Our target was the bifunctional adenosylcobinamide kinase/adenosylcobinamide-phosphate guanylyltransferase from Eubacteriales, an enzyme of vitamin B12 biosynthesis. The sequence used may represent just one of its domains.

Target sequence: MVLVTGPFCSGKKTFVREWKGWTQEQLAKHAVWDVQKLAEQAQDLEALCRELSEHDVIIITETGAGVVPIDARERHAREQAGRLGCLLAAKASCVVRVYCGIPTVIKGELE

The site was a surface of helices, a short strand and connecting loops, where greasy side chains lay among polar and charged ones. The binder was a nanobody of 113 residues.

Starting binder: EVQLVESGGGVVQPGGSLRLSCVASRIPVSKLILAWYRQTPGNQRDWLATIMKSGNIYYADSVKGRFTVSRDNAKNTVYLQMNSLRPEDTALYYCRDQQGDYWGQGTLVTVSS

Backbone model:
Amino acid sequence: MVLVTGPFCSGKKTFVREWKGWTQEQLAKHAVWDVQKLAEQAQDLEALCRELSEHDVIIITETGAGVVPIDARERHAREQAGRLGCLLAAKASCVVRVYCGIPTVIKGELE
Amino acid sequence: EVQLVESGGGVVQPGGSLRLSCVASRIPVSKLILAWYRQTPGNQRDWLATIMKSGNIYYADSVKGRFTVSRDNAKNTVYLQMNSLRPEDTALYYCRDQQGDYWGQGTLVTVSS
């Protein structure tokens, strides 16, 4: 499983499509987008990580940048998203961070 | 390619209930990761809930306890049951295939007295 991470509007979608040469139908079989939100209410992040890891490519938007929320529920949501990202990265054979349209391999190798 | 059609939107009074439907075509809903979103003019689409292929359901804090997702495989449909509706729930509601990043056309919900 390959984890693709990066800020909102960083070029993650374009990277995945160009890297794999996937059609829309192939993308639908092999990728899952915007998984950071699922972590907010997950009671078992390891179970969520296992279910997501059955897919070839997982795309997560980084949510930890910016002002730390005052509200405790919002802080918990950001912590949960970060924990899911760490669990996925640990399982991934490759991790790519996309920033300003530029992919950087931070774990493993792209094929 | 999957096709998604939302329906069930309408006008409802505050405190009322409404059930939205997302009918999928060409792919069984049990093989999809489907999400509900909503959008008000000038704003980004807000995530509300996602149902996984396993049937596990995840909700945004803003709607937990008021909104319920269900799936009917025989009708190839995912539902959003909305209870205790408030004026701020007024929006265009979308169904999304989270694997293909495909969206339906939306169904309008208006909550007003």
């Amino acid at each position: 499983m390959v984890l693709v991470t990066g800020p909102f509007c960083s070029g993650k979608k374009t990277f995945v499509r160009e890297w794999k040469g996937w059609t829309q139908e192939q993308l639908a079989k092999h990728a899952v987008w915007d998984v950071q939100k699922l972590a907010e209410q997950a009671q078992d992040l390891e179970a969520l990580c296992r279910e997501l890891s059955e897919h070839d490519v997982i795309i997560i938007t980084e949510t930890g940048a910016g002002v730390v929320p005052i509200d405790a529920r919002e802080r918990h949501a950001r912590e949960q998203a970060g924990r899911l990202g760490c669990l996925l990265a640990a399982k991934a054979s490759c991790v790519v961070r996309v920033y300003c349209g530029i992919p950087t391999v931070i774990k493993g190798e792209l094929e | 390619e999957v096709q998604l059609v939302e329906s069930g939107g309408g006008v409802v009074q505050p405190g009322g209930s409404l059930r939205l439907s997302c009918v999928a075509s060409r792919i069984p809903v049990s093989k999809l990761i489907l999400a509900w979103y909503r959008q008000t003019p000038g704003n980004q689409r807000d995530w509300l809930a996602t149902i996984m292929k396993s049937g596990n359901i995840y909700y945004a804090d803003s709607v937990k306890g008021r909104f319920t997702v269900s799936r009917d495989n025989a009708k190839n449909t995912v539902y959003l049951q909305m209870n205790s509706l408030r004026p701020e729930d007024t929006a265009l509601y979308y169904c999304r295939d989270q694997q293909g990043d495909y969206w339906g056309q939306g169904t309008l919900v208006t909550v007003s007295s």

Residues are numbered sequentially along each chain, without an antibody numbering scheme. All structures came from modelling, and every effect on binding was a prediction from scoring those models, never a measurement.

At the start, the binder's CDR2 loop lay against target L38, A42, L48, E51 and H55. Its CDR3 met the target's strand around W33, and its framework reached target Q41, among other residues.

The first trial made two mutations in CDR2, N56L and Y58L. Binder N56 had only grazed target E51, while Y58 had rested against target L38, A42 and L48. Predicted binding was improved, and both mutations were carried forward. The binder shifted on the target, leaving L58 against Q41 and A42 and L56 just brushing A47. Binder W47 and T50 traded their earlier partners for target Q41, and binder K64 hydrogen-bonded to target Q43. The new seating may have mattered as much as either leucine, and neither mutation could be credited alone.

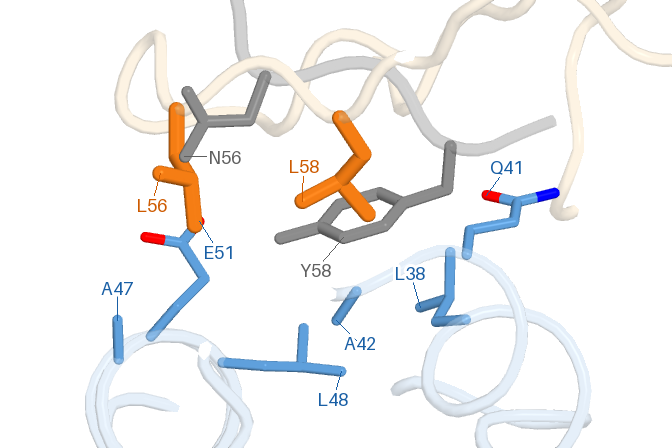
Y58L and N56L near target L38, Q41, A42, A47, L48 and E51, with old side chains in gray, new ones in orange and target residues in blue. These views use one predicted model apiece and draw its polar contacts as dashes; the description keeps to bonds found in a majority of the models.

Trial 2 was Q99M, in CDR3. The glutamine had lain against target V32 and W33, hydrogen-bonding to W33 through both its backbone and its side chain. The predicted effect was negative. Methionine kept the packing and the backbone bond but had no amide to bond with the target's main chain, which probably explained the loss.

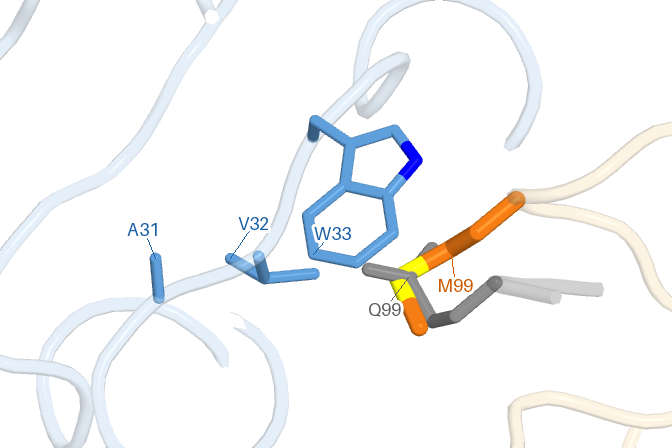
Q99M beside target A31, V32 and W33.

In trial 3, L58F put an aromatic ring where the binder's leucine had touched target Q41 and A42. Predicted binding was essentially unchanged, and leucine stayed. Phenylalanine kept those partners and reached target L48, but binder K64 lost its bond to Q43 and binder Q99 left V32. Gains and losses may have cancelled.

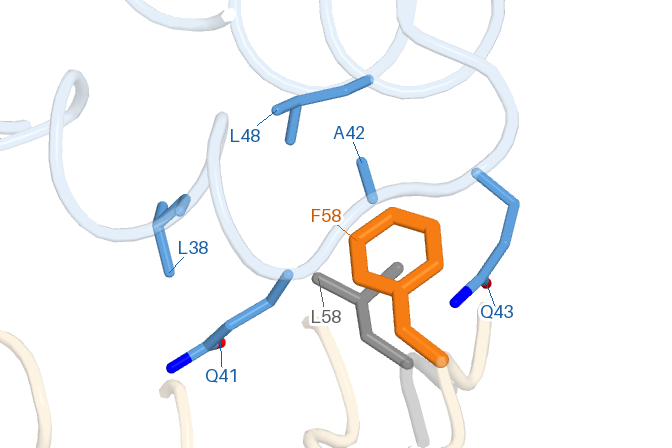
L58F with target L38, Q41, A42, Q43 and L48.

Trial 4, L58G, removed that same side chain from its place against target Q41 and A42. This brought a large predicted loss, and the modelling could not place the binder reliably. Glycine offers no side chain to bury and makes a backbone more flexible, so the position probably needed some hydrophobic bulk.

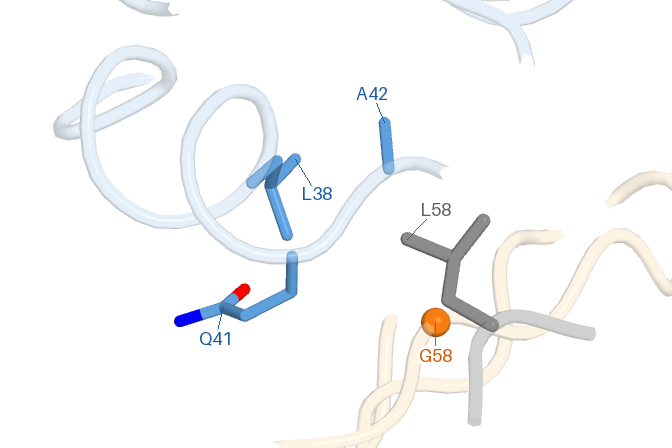
L58G near target L38, Q41 and A42.

Trial 5 turned to S54R in CDR2, where the serine had hydrogen-bonded to target E51 through its backbone and its hydroxyl. The design ranked better and became the best design so far. Arginine kept the backbone bond, lay along target E51 and E54, and bonded to the backbone of E54. Nearby, binder L56 settled against target A47 and L48. No salt bridge appeared, so the gain may have come from how the loop sat once serine was gone, more than from the added charge.

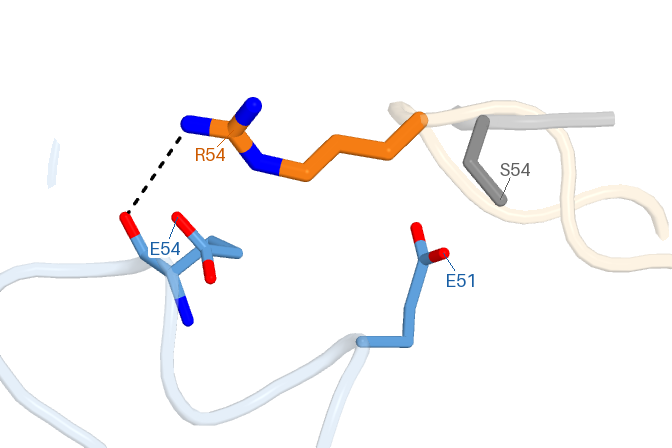
S54R alongside target E51 and E54.

Trial 6 combined I33L in CDR1 with L58P. Binder I33 had been touching target L38, and L58 had covered Q41 and A42. The pair ranked far worse and gave no dependable model of the complex. Proline restricts the backbone and lacks an amide hydrogen, which made it a plausible cause, but I33L was never tested separately.

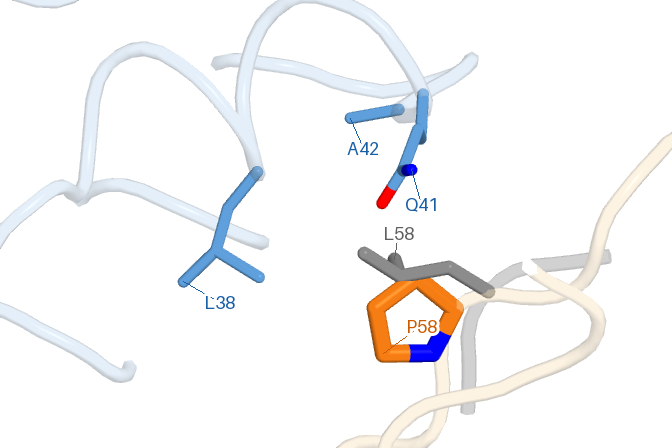
L58P near target L38, Q41 and A42.

Trial 7 paired L56W with Q99G. The leucine had sat against target A47, L48 and E51, and the glutamine had held the strand at V32 and W33. The predicted effect was strongly negative, and the binder's position became uncertain. Tryptophan may have crowded the helix, glycine may have loosened the hold on the strand, or both.

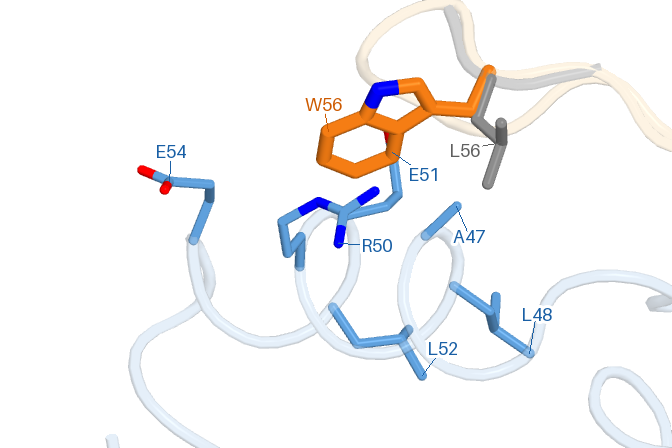
L56W, laid onto the earlier design's pose, with target A47, L48, R50, E51, L52 and E54.

Trial 8 was K53W in CDR2. This lysine had touched target H55 and hydrogen-bonded to the backbone of target A28 and A31. Predicted binding was reduced. Tryptophan lay against K29 and H55 but made neither bond, and binder M52 and L56 lost touch with target L48 and A47, respectively. A new salt bridge from binder R54 to target E54 did not make up the difference. A slender side chain ending in an amine seemed better suited to those backbone carbonyls.

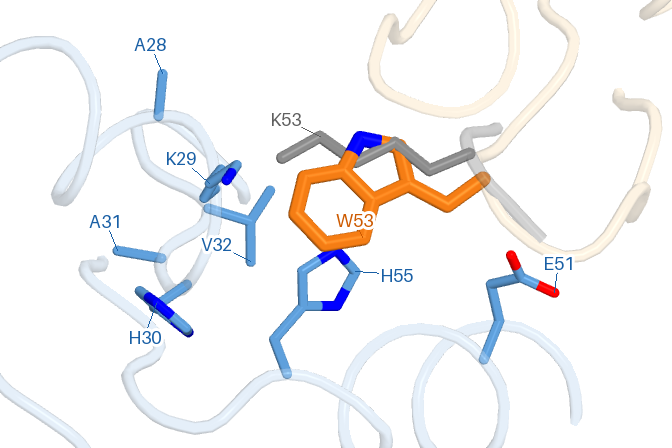
K53W among target A28, K29, H30, A31, V32, E51 and H55.

In trial 9, T50S took a methyl group from the CDR2 threonine that hydrogen-bonded to target Q41. The result was a predicted loss. Serine kept the bond, but binder M52 no longer reached target L48. Threonine's branched shape may have helped support the neighboring packing.

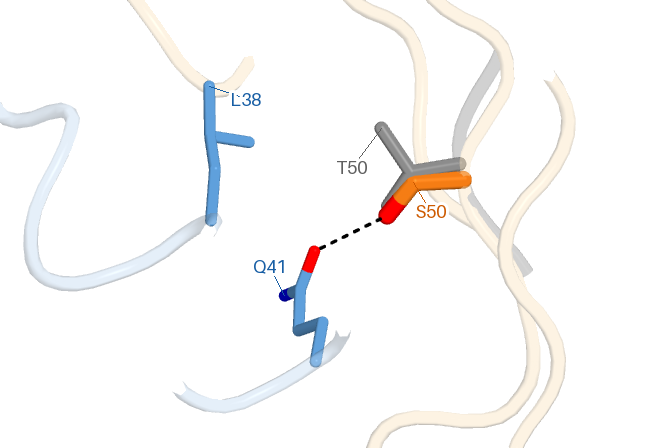
T50S beside target L38 and Q41.

Trial 10, R54H, replaced the arginine lying along target E51 and E54. The design ranked about the same, so arginine was retained. Histidine touched both glutamates, kept the backbone bond to E51 and added a side-chain bond to it. A full positive charge was apparently unnecessary here.

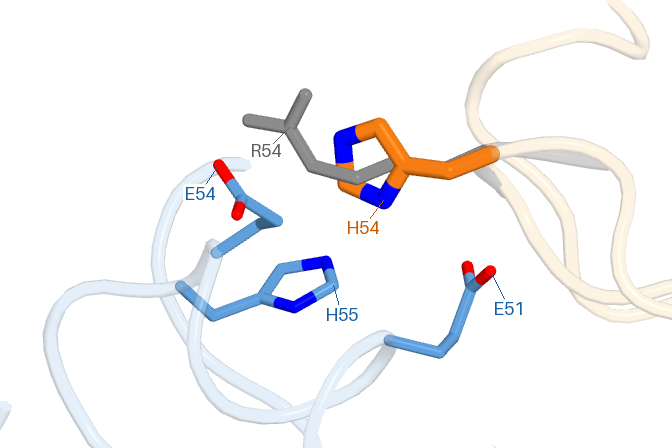
R54H with target E51, E54 and H55.

Trial 11 was Q98E in CDR3, at a glutamine that only skimmed target K37, L38 and Q41. The predicted effect was neutral, and the mutation was not kept. Glutamate merely brushed Q41 and formed no salt bridge with K37, while elsewhere binder K31 came close to the like-charged target K29. The new charge probably had too little contact to matter.

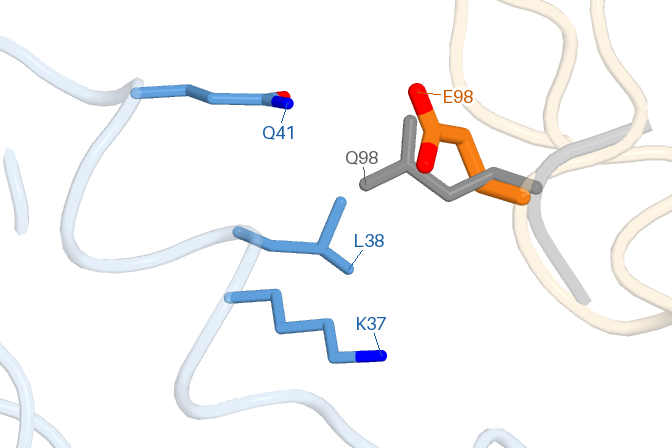
Q98E near target K37, L38 and Q41.

Trial 12 introduced isoleucine at both positions in T50I and Q99I. Binder T50 had hydrogen-bonded to target Q41, and Q99 had met V32 and bonded to W33. Predicted binding was sharply reduced, with no trustworthy placement of the binder. Each mutation removed a polar group that had a partner, but this trial could not divide the blame.

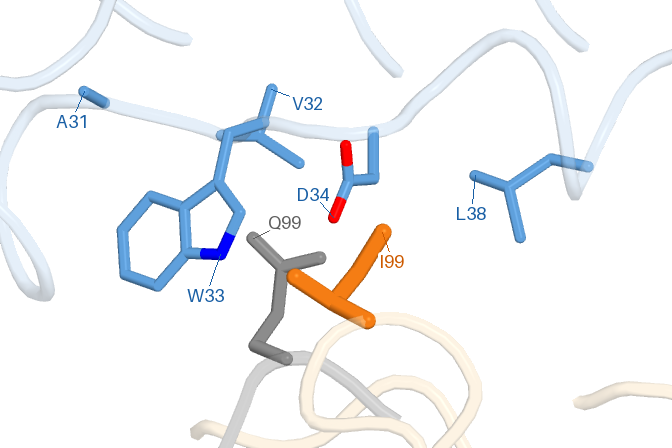
Q99I near target A31, V32, W33, D34 and L38.

Trial 13 made Q99I alone, again replacing the glutamine against target V32 and W33. It too ranked far worse. Isoleucine still touched W33 but lost V32 and the hydrogen bonds, including the one from its own backbone. In CDR2, K53 left target H55 and L56 left target L48, although R54 gained a salt bridge. Branching next to the backbone may have disturbed the fit to the strand in a way methionine had not. This mutation was enough for a large predicted loss without T50I.

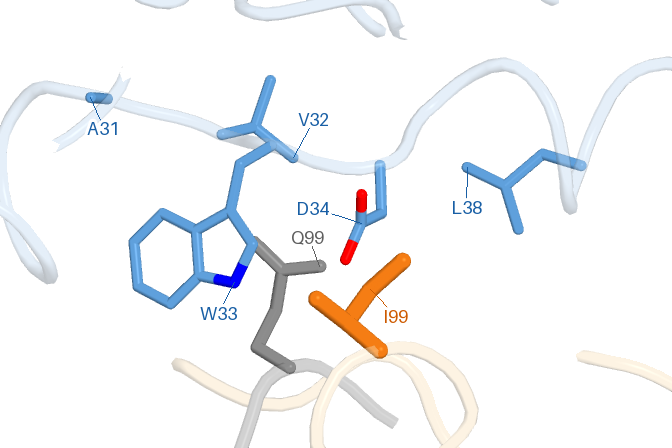
Q99I as a single mutation, with target A31, V32, W33, D34 and L38.

Trial 14 moved one position along to G100F. In the best design so far, this glycine had no consistent contact with the target. The predicted effect was positive, and the mutation was carried forward. The phenyl ring nestled against target Q24, A28 and W33, and binder Q98 gained contact with target L38. The ring probably buried a largely nonpolar patch that glycine had left open, while Q99 kept its bonds next door.

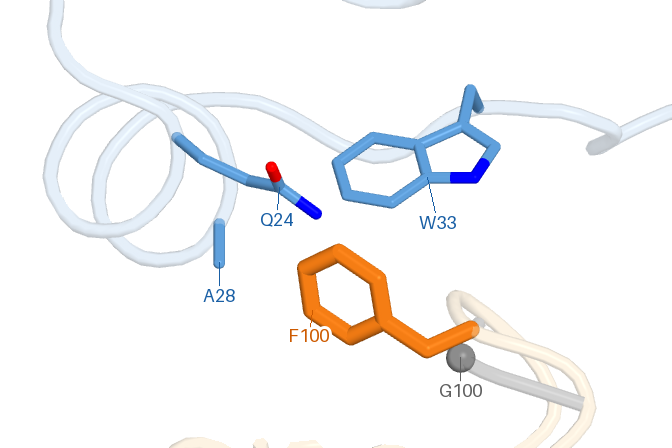
G100F against target Q24, A28 and W33.

Trial 15 combined R54S with Q98L. Binder R54 had lain along target E51 and E54, while Q98 now touched L38 and hydrogen-bonded to the backbone of D34. Predicted binding was reduced. Serine bonded to E51 but lost E54, and leucine gave up the D34 bond and only grazed L38 and Q41. Binder M52, K53 and L56 also lost contacts. The return to serine was a reasonable suspect given trial 5, though Q98L may have contributed.

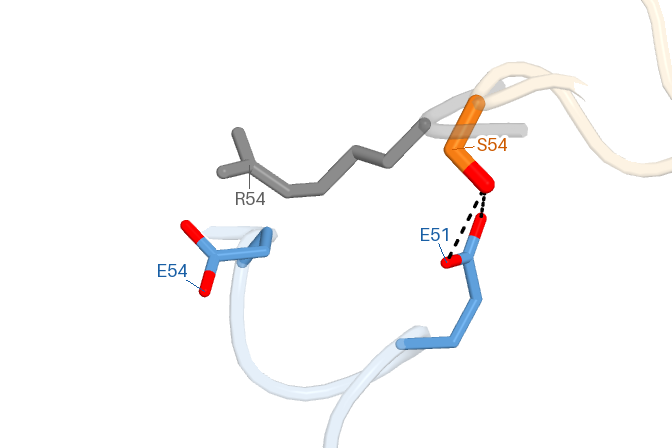
R54S alongside target E51 and E54.

Trial 16, T50W, put the largest side chain in place of the threonine bonded to target Q41. There was a large predicted loss. Tryptophan touched L38 and Q41 without that bond, binder M52 came away from target L48, and binder Q98 left target L38. The ring was probably too bulky for this space. Together with T50S, this suggested that both the hydroxyl and the shape of threonine counted.

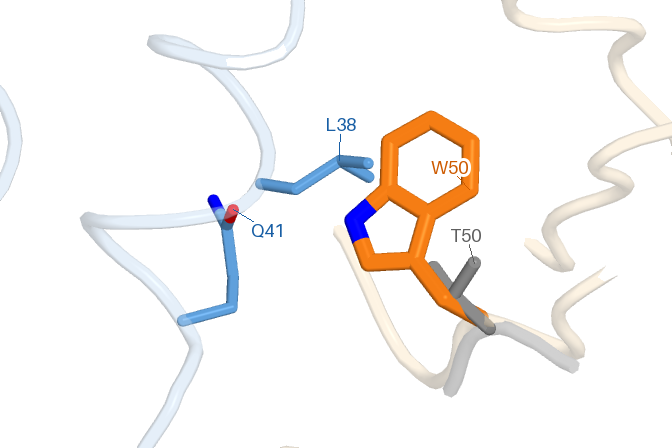
T50W beside target L38 and Q41.

Trial 17 brought together L56M and F100H. Binder L56 had rested against target A47, L48 and E51, with a backbone bond to E51, and F100 had covered Q24, A28 and W33. The design ranked worse. Methionine kept the packing but lost the bond, histidine touched only W33, and binder Q98 lost L38. The smaller, more polar ring may have covered its patch less well, but either mutation could have been responsible.

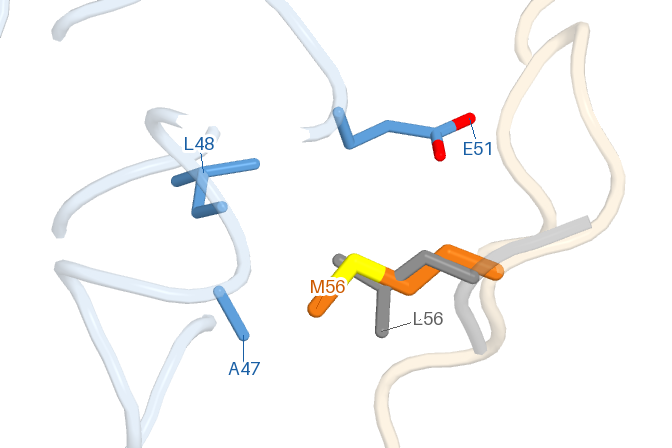
L56M with target A47, L48 and E51.

Trial 18 was L56I, which moved the branch point of the side chain resting against target A47, L48 and E51. The predicted effect was negative. Isoleucine touched only E51 and lacked the backbone bond. Since the two residues are similarly hydrophobic, leucine's shape was the likely advantage.

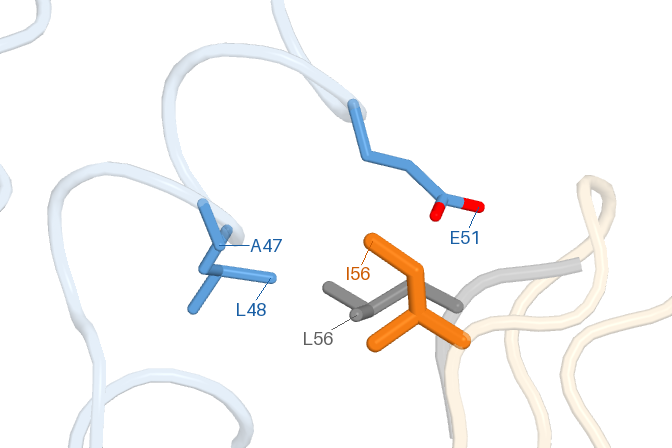
L56I with target A47, L48 and E51.

In trial 19, R54G removed the side chain lying along target E51 and E54. Predicted binding was about unchanged, and arginine stayed. Glycine kept only the backbone bond to E51, so arginine's side-chain contacts appeared dispensable. Serine had made that backbone bond too, and the contacts did not clearly explain why it had ranked lower.

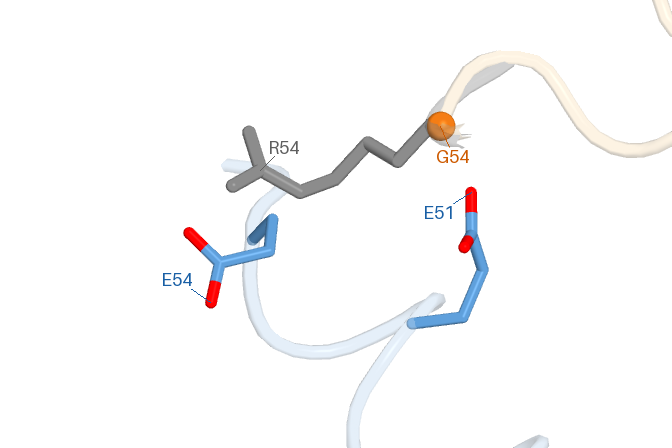
R54G near target E51 and E54.

The best design overall was the one from trial 14, carrying S54R, N56L, Y58L and G100F. It ranked far better than the start, and its interface was predicted with confidence.

Final binder: EVQLVESGGGVVQPGGSLRLSCVASRIPVSKLILAWYRQTPGNQRDWLATIMKRGLILYADSVKGRFTVSRDNAKNTVYLQMNSLRPEDTALYYCRDQQFDYWGQGTLVTVSS

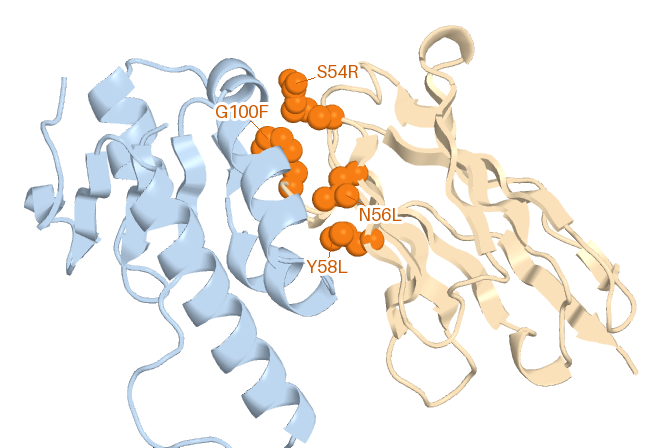
The whole final complex, with the target in pale blue, the binder in pale orange and the side chains that differ from the start as orange spheres.

So what did this target want from a binder? Along its helices, the predictions favored well-fitted hydrophobic side chains in CDR2: leucine at binder 56 against target A47 and L48, and leucine or phenylalanine at binder 58 against Q41 and A42. Binder M52, never mutated, lay against target L38, L48 and E51, and several lower-ranked designs lost its contact with L48. In CDR3, they favored phenylalanine at binder 100, covering target Q24, A28 and W33.

The predictions also favored particular polar residues beside those patches: threonine at binder 50 for target Q41, lysine at 53 for the backbone of A28 and A31, and glutamine at 99 for the backbone of W33. Binder 54 was more forgiving, with arginine, histidine and glycine ranking alike and all bonding to target E51 through the backbone. Binder 98 tolerated glutamate when its contacts were light.

The choices to avoid, by these predictions, were glycine at binder 58, isoleucine at 56, serine at 50 or 54, tryptophan at 50 or 53, and a hydrophobic replacement at 99. Proline at 58 remained suspect, though it was only tried in a pair. Added bulk was favored where it covered unused surface, and disfavored where it displaced a side chain's hydrogen bond at 50 or 53.